# Reshaping a minibinder against an F420-dependent oxidoreductase

The target is a TIGR03564 family F420-dependent LLM class oxidoreductase from a Dehalococcoidia bacterium.

Target sequence: MFRAWGGQSLRTSRSRRAYHRGGPEPGAAGGSPMGMRIITRAPGGGAADAVSAIVEPYKKIEADGFQSAWIGNHLNHDAMTICALAGQATSTIELGTAIVPTYPRHPMVMAQQALTTNMVCGGRFILGLGLSHKFIVEDWQGLTWSTPIRHLREYLEVLNPLLDGDLVNHNGQEYRVHMNNAPFTQLDVPGGGRPKVLIAALGPGTLKVTGELADGTSMFWCGPNYIEQTAVPTITKAADSVGRPAPRIIAGIPISVTNNEEAARASCGKVWEVYGKIYSYRKVIAAEGVSGVAEMAIVGDEATVRAQLKRLESIGVTDYNGAILPVPEDPDAPQRTYEFLKDLNTNGI

Starting binder: MSDDYDDPLEAEAEFLLMMARFPDGIIELLRKLIKENNDDDDDDEFEEFLEEFRDLLESDEVDPLTKFYLLQTVYDLMMFTFDGDDDD

Structure prediction before any mutation:
Amino acid sequence: MFRAWGGQSLRTSRSRRAYHRGGPEPGAAGGSPMGMRIITRAPGGGAADAVSAIVEPYKKIEADGFQSAWIGNHLNHDAMTICALAGQATSTIELGTAIVPTYPRHPMVMAQQALTTNMVCGGRFILGLGLSHKFIVEDWQGLTWSTPIRHLREYLEVLNPLLDGDLVNHNGQEYRVHMNNAPFTQLDVPGGGRPKVLIAALGPGTLKVTGELADGTSMFWCGPNYIEQTAVPTITKAADSVGRPAPRIIAGIPISVTNNEEAARASCGKVWEVYGKIYSYRKVIAAEGVSGVAEMAIVGDEATVRAQLKRLESIGVTDYNGAILPVPEDPDAPQRTYEFLKDLNTNGI
Amino acid sequence: MSDDYDDPLEAEAEFLLMMARFPDGIIELLRKLIKENNDDDDDDEFEEFLEEFRDLLESDEVDPLTKFYLLQTVYDLMMFTFDGDDDD
Repeated sequence: MFRAWGGQSLRTSRSRRAYHRGGPEPGAAGGSPMGMRIITRAPGGGAADAVSAIVEPYKKIEADGFQSAWIGNHLNHDAMTICALAGQATSTIELGTAIVPTYPRHPMVMAQQALTTNMVCGGRFILGLGLSHKFIVEDWQGLTWSTPIRHLREYLEVLNPLLDGDLVNHNGQEYRVHMNNAPFTQLDVPGGGRPKVLIAALGPGTLKVTGELADGTSMFWCGPNYIEQTAVPTITKAADSVGRPAPRIIAGIPISVTNNEEAARASCGKVWEVYGKIYSYRKVIAAEGVSGVAEMAIVGDEATVRAQLKRLESIGVTDYNGAILPVPEDPDAPQRTYEFLKDLNTNGI
Repeated sequence: MSDDYDDPLEAEAEFLLMMARFPDGIIELLRKLIKENNDDDDDDEFEEFLEEFRDLLESDEVDPLTKFYLLQTVYDLMMFTFDGDDDD
């Protein structure tokens, strides 16, 4: 029986909740995660012409100690297929999608693919889902956008039993799935078990559904005040209301380890102006305060950046995904930042 | 493609910089993303912003790493779900 890296099992002998006194800190290496995990984005395989070119970055990310790698679903590449290839080439790292859209894949097809991918990954696959965008769903794909919150809720209500290998009978406004007792419509859950399901959830409505029906949220470009004041309380309350475990909280926040903080914040400010044009991000930006556009980035020397990461851990972030910033006046900063994150995998925050 | 494809930073930079060969497409994608999620921007100010973004992508004076970061931002917006949560 495999135990998921990000999951818990009441049966696990090494992850015993009731029996961990003061948590031994094998922050000496190689043991269970201790506090906030350091995770990273992985290439989507876009220009790769060979399987070896696709999987080698994932092997390096694993060797550098990152606890999970997250793959985008490209228009010309399938993220779950790339996760399966990477899972064959790796042995310990978790592999997740950020994100696979729900609308174009019926939850029965999604369950089939996710269970297969998780089997190939040896139980290390994490299914990251999202709603995509209305113009992509309607104009590009010819589908109906409908009511996104009800869509997500019903999608998960159909998907979850299928991931557990159960028959589904669902008669809703978005989905009607009626599986009889026919044995061939019951899914076997092969080795590796059911994958965890995360949602790209930012707003309160989506966070509530996520807490009730999924295993956590994956947020990008979301600042610590919004996380502390809105995101974590909302999703946690929702999970508690239905008796689910504490949700996994992924925060993707831009980072630069540099001595030229002013240049890094100036570069971040230009990029952040784009996010200021997005309605759902206005609430996120407002929570960070008026001088906070460039202040959302985690910028400074190693000690300064470490202190900011400790804040994320203290407010409930379980996984930190560092989006590495360029700093034109300090062209070595991106590699210095990567080496800093890699060092955290060995030495802790 | 580089034989050093095991470097995650280099691999992602190469991929995104290849997409910069299509600046008109990137700008149109960004326009659709912003307009779908924005109900109150002045059309003239919005179009001026898009032209400034295009100028940065097309400029030979902007270094490749800065272009990579700009393109990564558009890509992240395409990948991320905007739920349009109401304040109801």

All structures and binding effects here are computed, and confirming them would take experiments.

## 1. Positions 29, 73 and 87

Changing the binder from L to W at position 29, T to I at position 73 and D to M at position 87 is predicted to impair binding. W29 adds target L75 to its aromatic neighbors F135 and W140, and M87 reaches target Y279. However, I73 in helix 4 trades target V274 and Y275 for V271 and W272, and binder F49 also leaves V274. That rearrangement may outweigh the gains. The starting design remains the current lead.

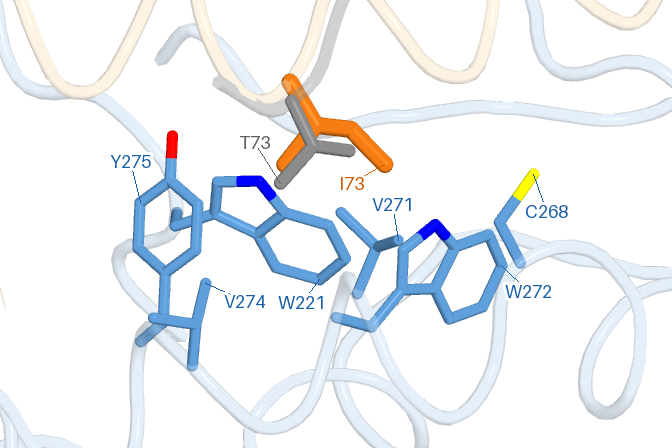
T to I at position 73, old side chain gray and new orange, with target V271, W272, V274 and Y275 in blue. Only one of the repeated predictions is pictured each time, with dashes for its possible hydrogen bonds; only those that persist from model to model count as bonds in the text.

## 2. Positions 15, 69 and 80

With F to Y at position 15, Y to E at position 69 and F to S at position 80, predicted binding is about the same. Y15 exchanges target H74 for A47 and N76, E69 moves onto target W272, and the small S80 loses target F220. The binder shifts, bringing its T66 and L70 against the target, which may compensate. Nothing is kept.

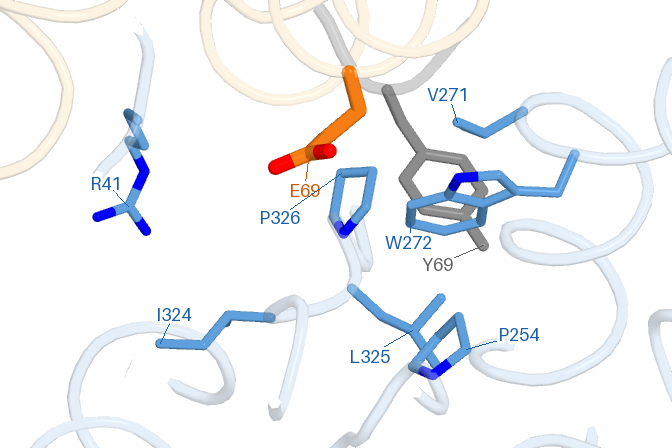
Y to E at position 69, with target V271, W272, L325 and P326.

## 3. Positions 8, 10 and 33

A variant with P to M at position 8, E to A at position 10 and L to I at position 33 outperforms the current lead in silico. M8 in helix 1 keeps target K60 and I61 and extends to Y338, while binder Y5 moves onto target I324 and P334. A10 makes no lasting contact, and I33 retains target H133 and F135. Methionine's reach and greater suitability for a helix offer a plausible explanation, though its effect is not isolated. All three replacements carry forward.

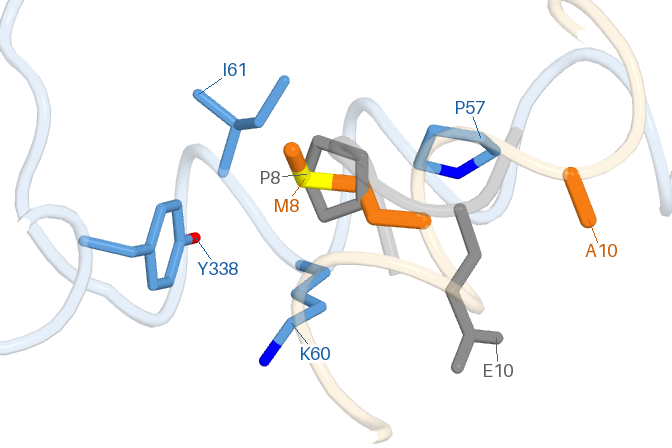
P to M at position 8 and E to A at position 10, with target P57, K60, I61 and Y338.

## 4. Positions 49, 75 and 77

Combining F to I at position 49, Y to I at position 75 and L to I at position 77 leaves predicted binding essentially unchanged. I49 still lies against target E273, V274 and K277, and I75 against target H74, suggesting neither position needs a ring. I77 holds target Y275 but loses V274, I278 and a backbone hydrogen bond to H133. The current lead stays.

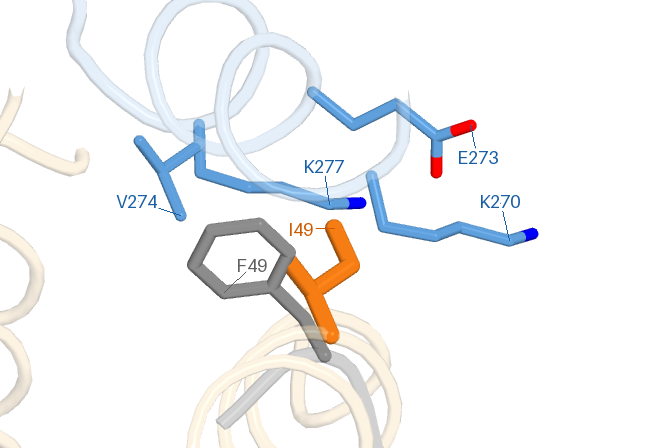
F to I at position 49, with target K270, E273, V274 and K277.

## 5. Positions 69, 83 and 88

The variant with Y to H at position 69, D to G at position 83 and D to T at position 88 scores level with the current lead. Of tyrosine's target partners, the smaller H69 keeps only P326. In the tail, G83 gives up hydrogen bonds to target G203 and T206, and T88 just grazes target T147. Those bonds appear dispensable, but the variant is set aside.

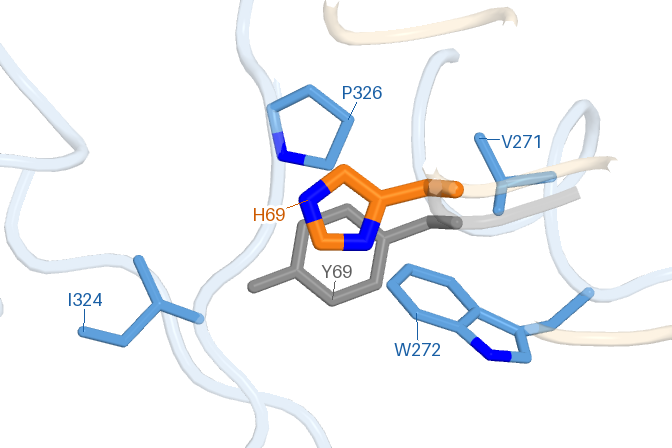
Y to H at position 69, with target V271, W272, I324 and P326.

## 6. Positions 30 and 41

Pairing L to V at position 30 with D to E at position 41 makes little difference in silico. The shorter V30 nearly loses target V274. Loop residue 41 stays negative and switches its salt bridge from target R282 to K277, perhaps an even trade. Neither replacement is retained.

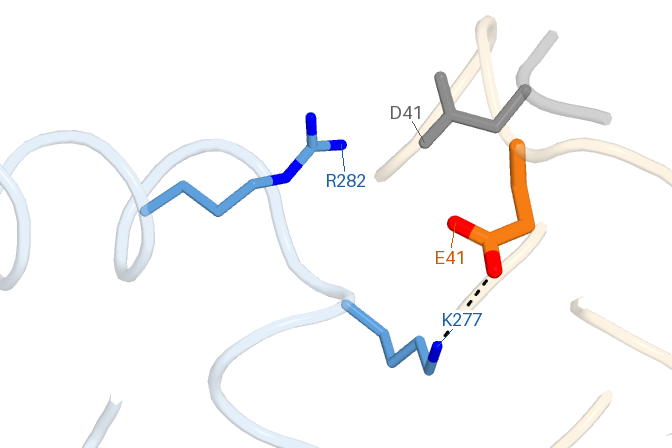
D to E at position 41, with target K277 and R282.

## 7. Positions 9 and 34

Together, L to F at position 9 and I to L at position 34 are predicted to improve binding. F9 rests on target P43, where leucine had no stable contact, and binder E12 regains a salt bridge to target R41. L34 keeps target K277 but releases V274. Aromatic rings often stack well on proline, so F9 may help, although the two replacements cannot be separated. Both enter the current lead.

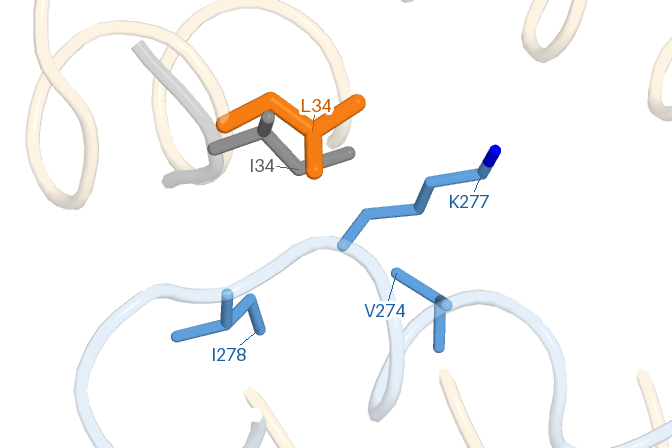
I to L at position 34, with target V274, K277 and I278.

## 8. Positions 15 and 78

After F to H at position 15 and M to L at position 78, predicted binding holds steady. H15 stays on target G46, exchanging N76 for A47. The branched L78 loses methionine's contacts with target L75 and W140, possibly offset by binder M79 meeting target H74. The current lead is unchanged.

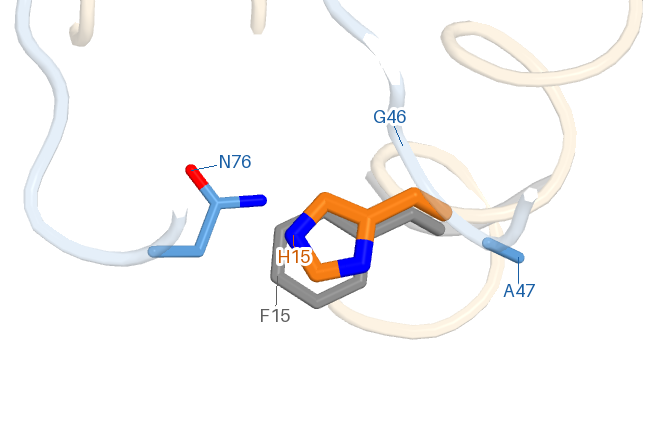
F to H at position 15, with target G46, A47 and N76.

## 9. Positions 15 and 36

When F to H at position 15 accompanies E to V at position 36, predicted binding is weaker. H15 gains a hydrogen bond to target N76. Valine touches target F135, but its side chain cannot reproduce glutamate's hydrogen bonds to the backbone of K134 and F135. Since H15 is tolerated in variant 8, losing E36 is the likelier cause. Both replacements are dropped.

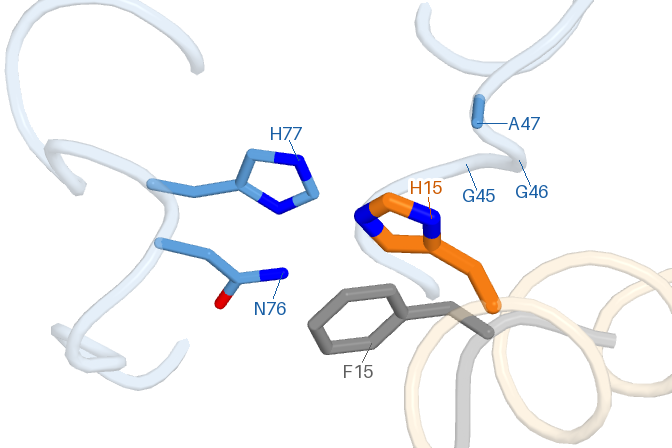
F to H at position 15, with target G45, G46, A47, N76 and H77.

## 10. Positions 12 and 77

A variant carrying E to T at position 12 and L to G at position 77 scores far below the current lead. T12 preserves a hydrogen bond to the backbone of target G44 but has no charge to pair with R41. G77 makes backbone hydrogen bonds yet loses all packing against target V274, Y275 and I278. Glycine may both leave a cavity and loosen helix 4, though either replacement could contribute. Neither is kept.

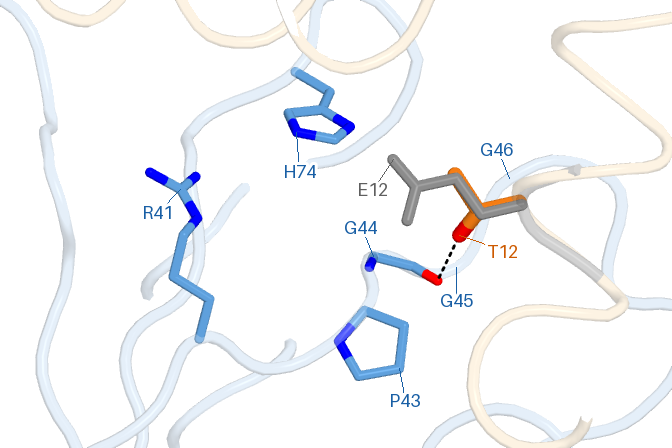
E to T at position 12, with target R41, P43 and G44.

## 11. Positions 15 and 75

With F to Y at position 15 and Y to Q at position 75, predicted binding is stronger. Y15 keeps phenylalanine's contacts with target G46 and N76. Position 75 moves from target L75 to H74, where glutamine both packs and forms a hydrogen bond, and binder M79 also reaches H74. An amide suits this polar ring and may explain the gain, though Y15 could share the credit. This variant becomes the current lead.

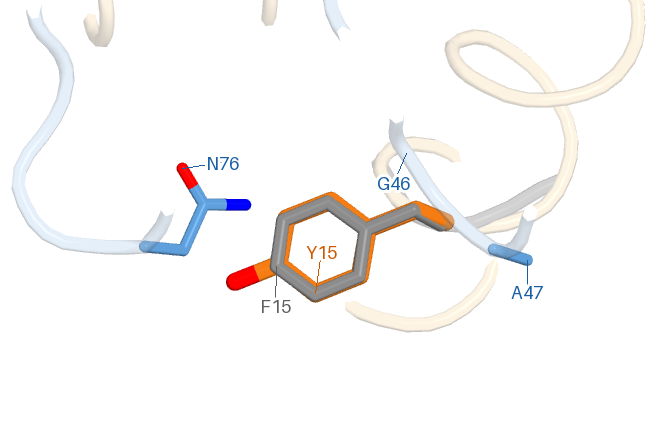
F to Y at position 15, with target G46, A47 and N76.

## 12. Positions 66, 80 and 82

The combination of T to I at position 66, F to S at position 80 and F to P at position 82 roughly matches the current lead in silico. I66 settles against target V271, P326 and P328, which threonine only brushed. The tail loses extensive aromatic packing, including target I99, A200, F220 and Y281. The gain may balance the loss, or the tail may matter less than its contacts suggest. The current lead stands.

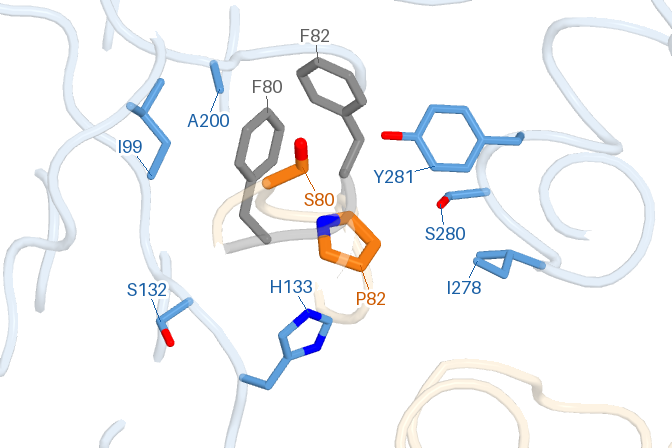
F to P at position 82 and F to S at position 80, with target I99, S132, H133, A200 and Y281.

## 13. Positions 36, 37 and 69

Introducing E to L at position 36, N to Y at position 37 and Y to E at position 69 is predicted to impair binding severely. L36 forfeits hydrogen bonds to target H133, K134 and F135, although Y37 picks up one to H133. E69 pairs with target R41 while binder E12 loses that salt bridge, and helix 1 loses contacts with target G46 and A47. As in variant 9, a nonpolar residue 36 is a plausible cause, perhaps compounded here by the disturbance of helix 1. The variant is discarded.

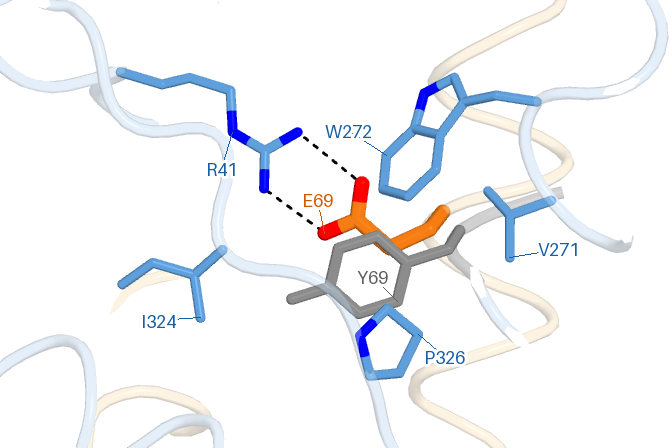
Y to E at position 69, with target R41, V271, W272, I324 and P326.

## 14. Positions 3 and 72

Making D to S at position 3 and Q to R at position 72 has little effect on predicted binding. S3 loses only a glancing contact with target K60. R72 puts positive charge beside target R41, and binder E12 loses its salt bridge there. The contacts do not explain why this is tolerated. Neither replacement carries forward.

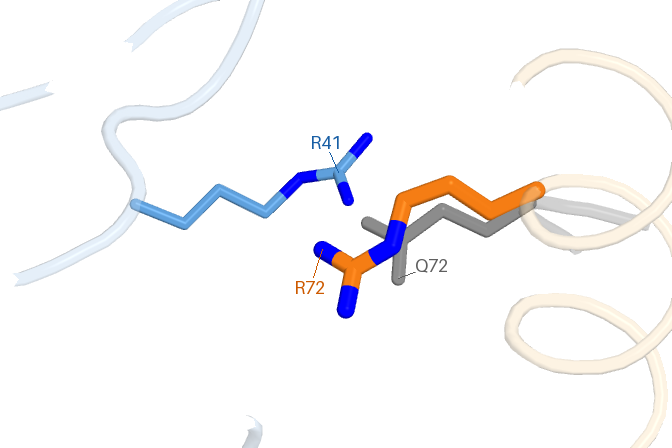
Q to R at position 72, with target R41.

## What the predictions favor

Variant 11 is the best design overall, with predicted binding far stronger than the starting binder's. It carries M8, F9, A10, Y15, I33, L34 and Q75.

Final binder: MSDDYDDMFAAEAEYLLMMARFPDGIIELLRKILKENNDDDDDDEFEEFLEEFRDLLESDEVDPLTKFYLLQTVQDLMMFTFDGDDDD

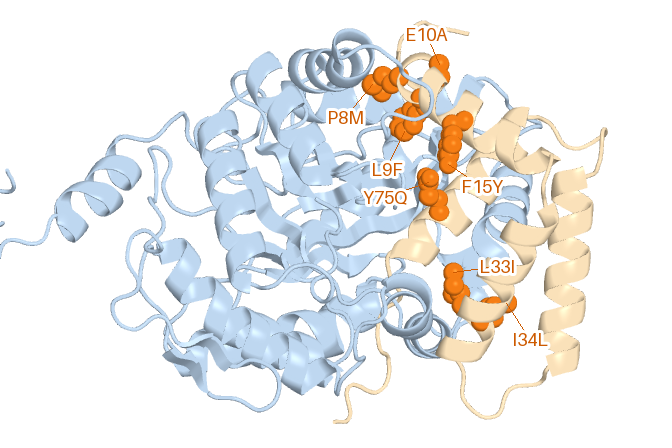
The final complex, with the target pale blue, the binder pale orange and side chains that differ from the start as orange spheres.

In binder helix 1, the predictions favor a long nonpolar residue at 8 against target I61 and Y338, an aromatic at 9 against target P43, and a ring at 15 beside target G46. In helix 4, they favor an amide at 75 beside target H74 and hydrophobic bulk at 77 against target Y275. Helix 2 appears to need glutamate at 36 to hydrogen-bond with the target backbone at K134 and F135. Each preference is inferred from replacements made in groups.

Binder positions 49 and 69 and the tail tolerate considerable change. The salt bridge from binder E12 to target R41 is reasonable to preserve, though it can disappear without a predicted penalty. The clearest things to avoid are a nonpolar side chain at 36 and glycine at 77 combined with loss of the charge at 12.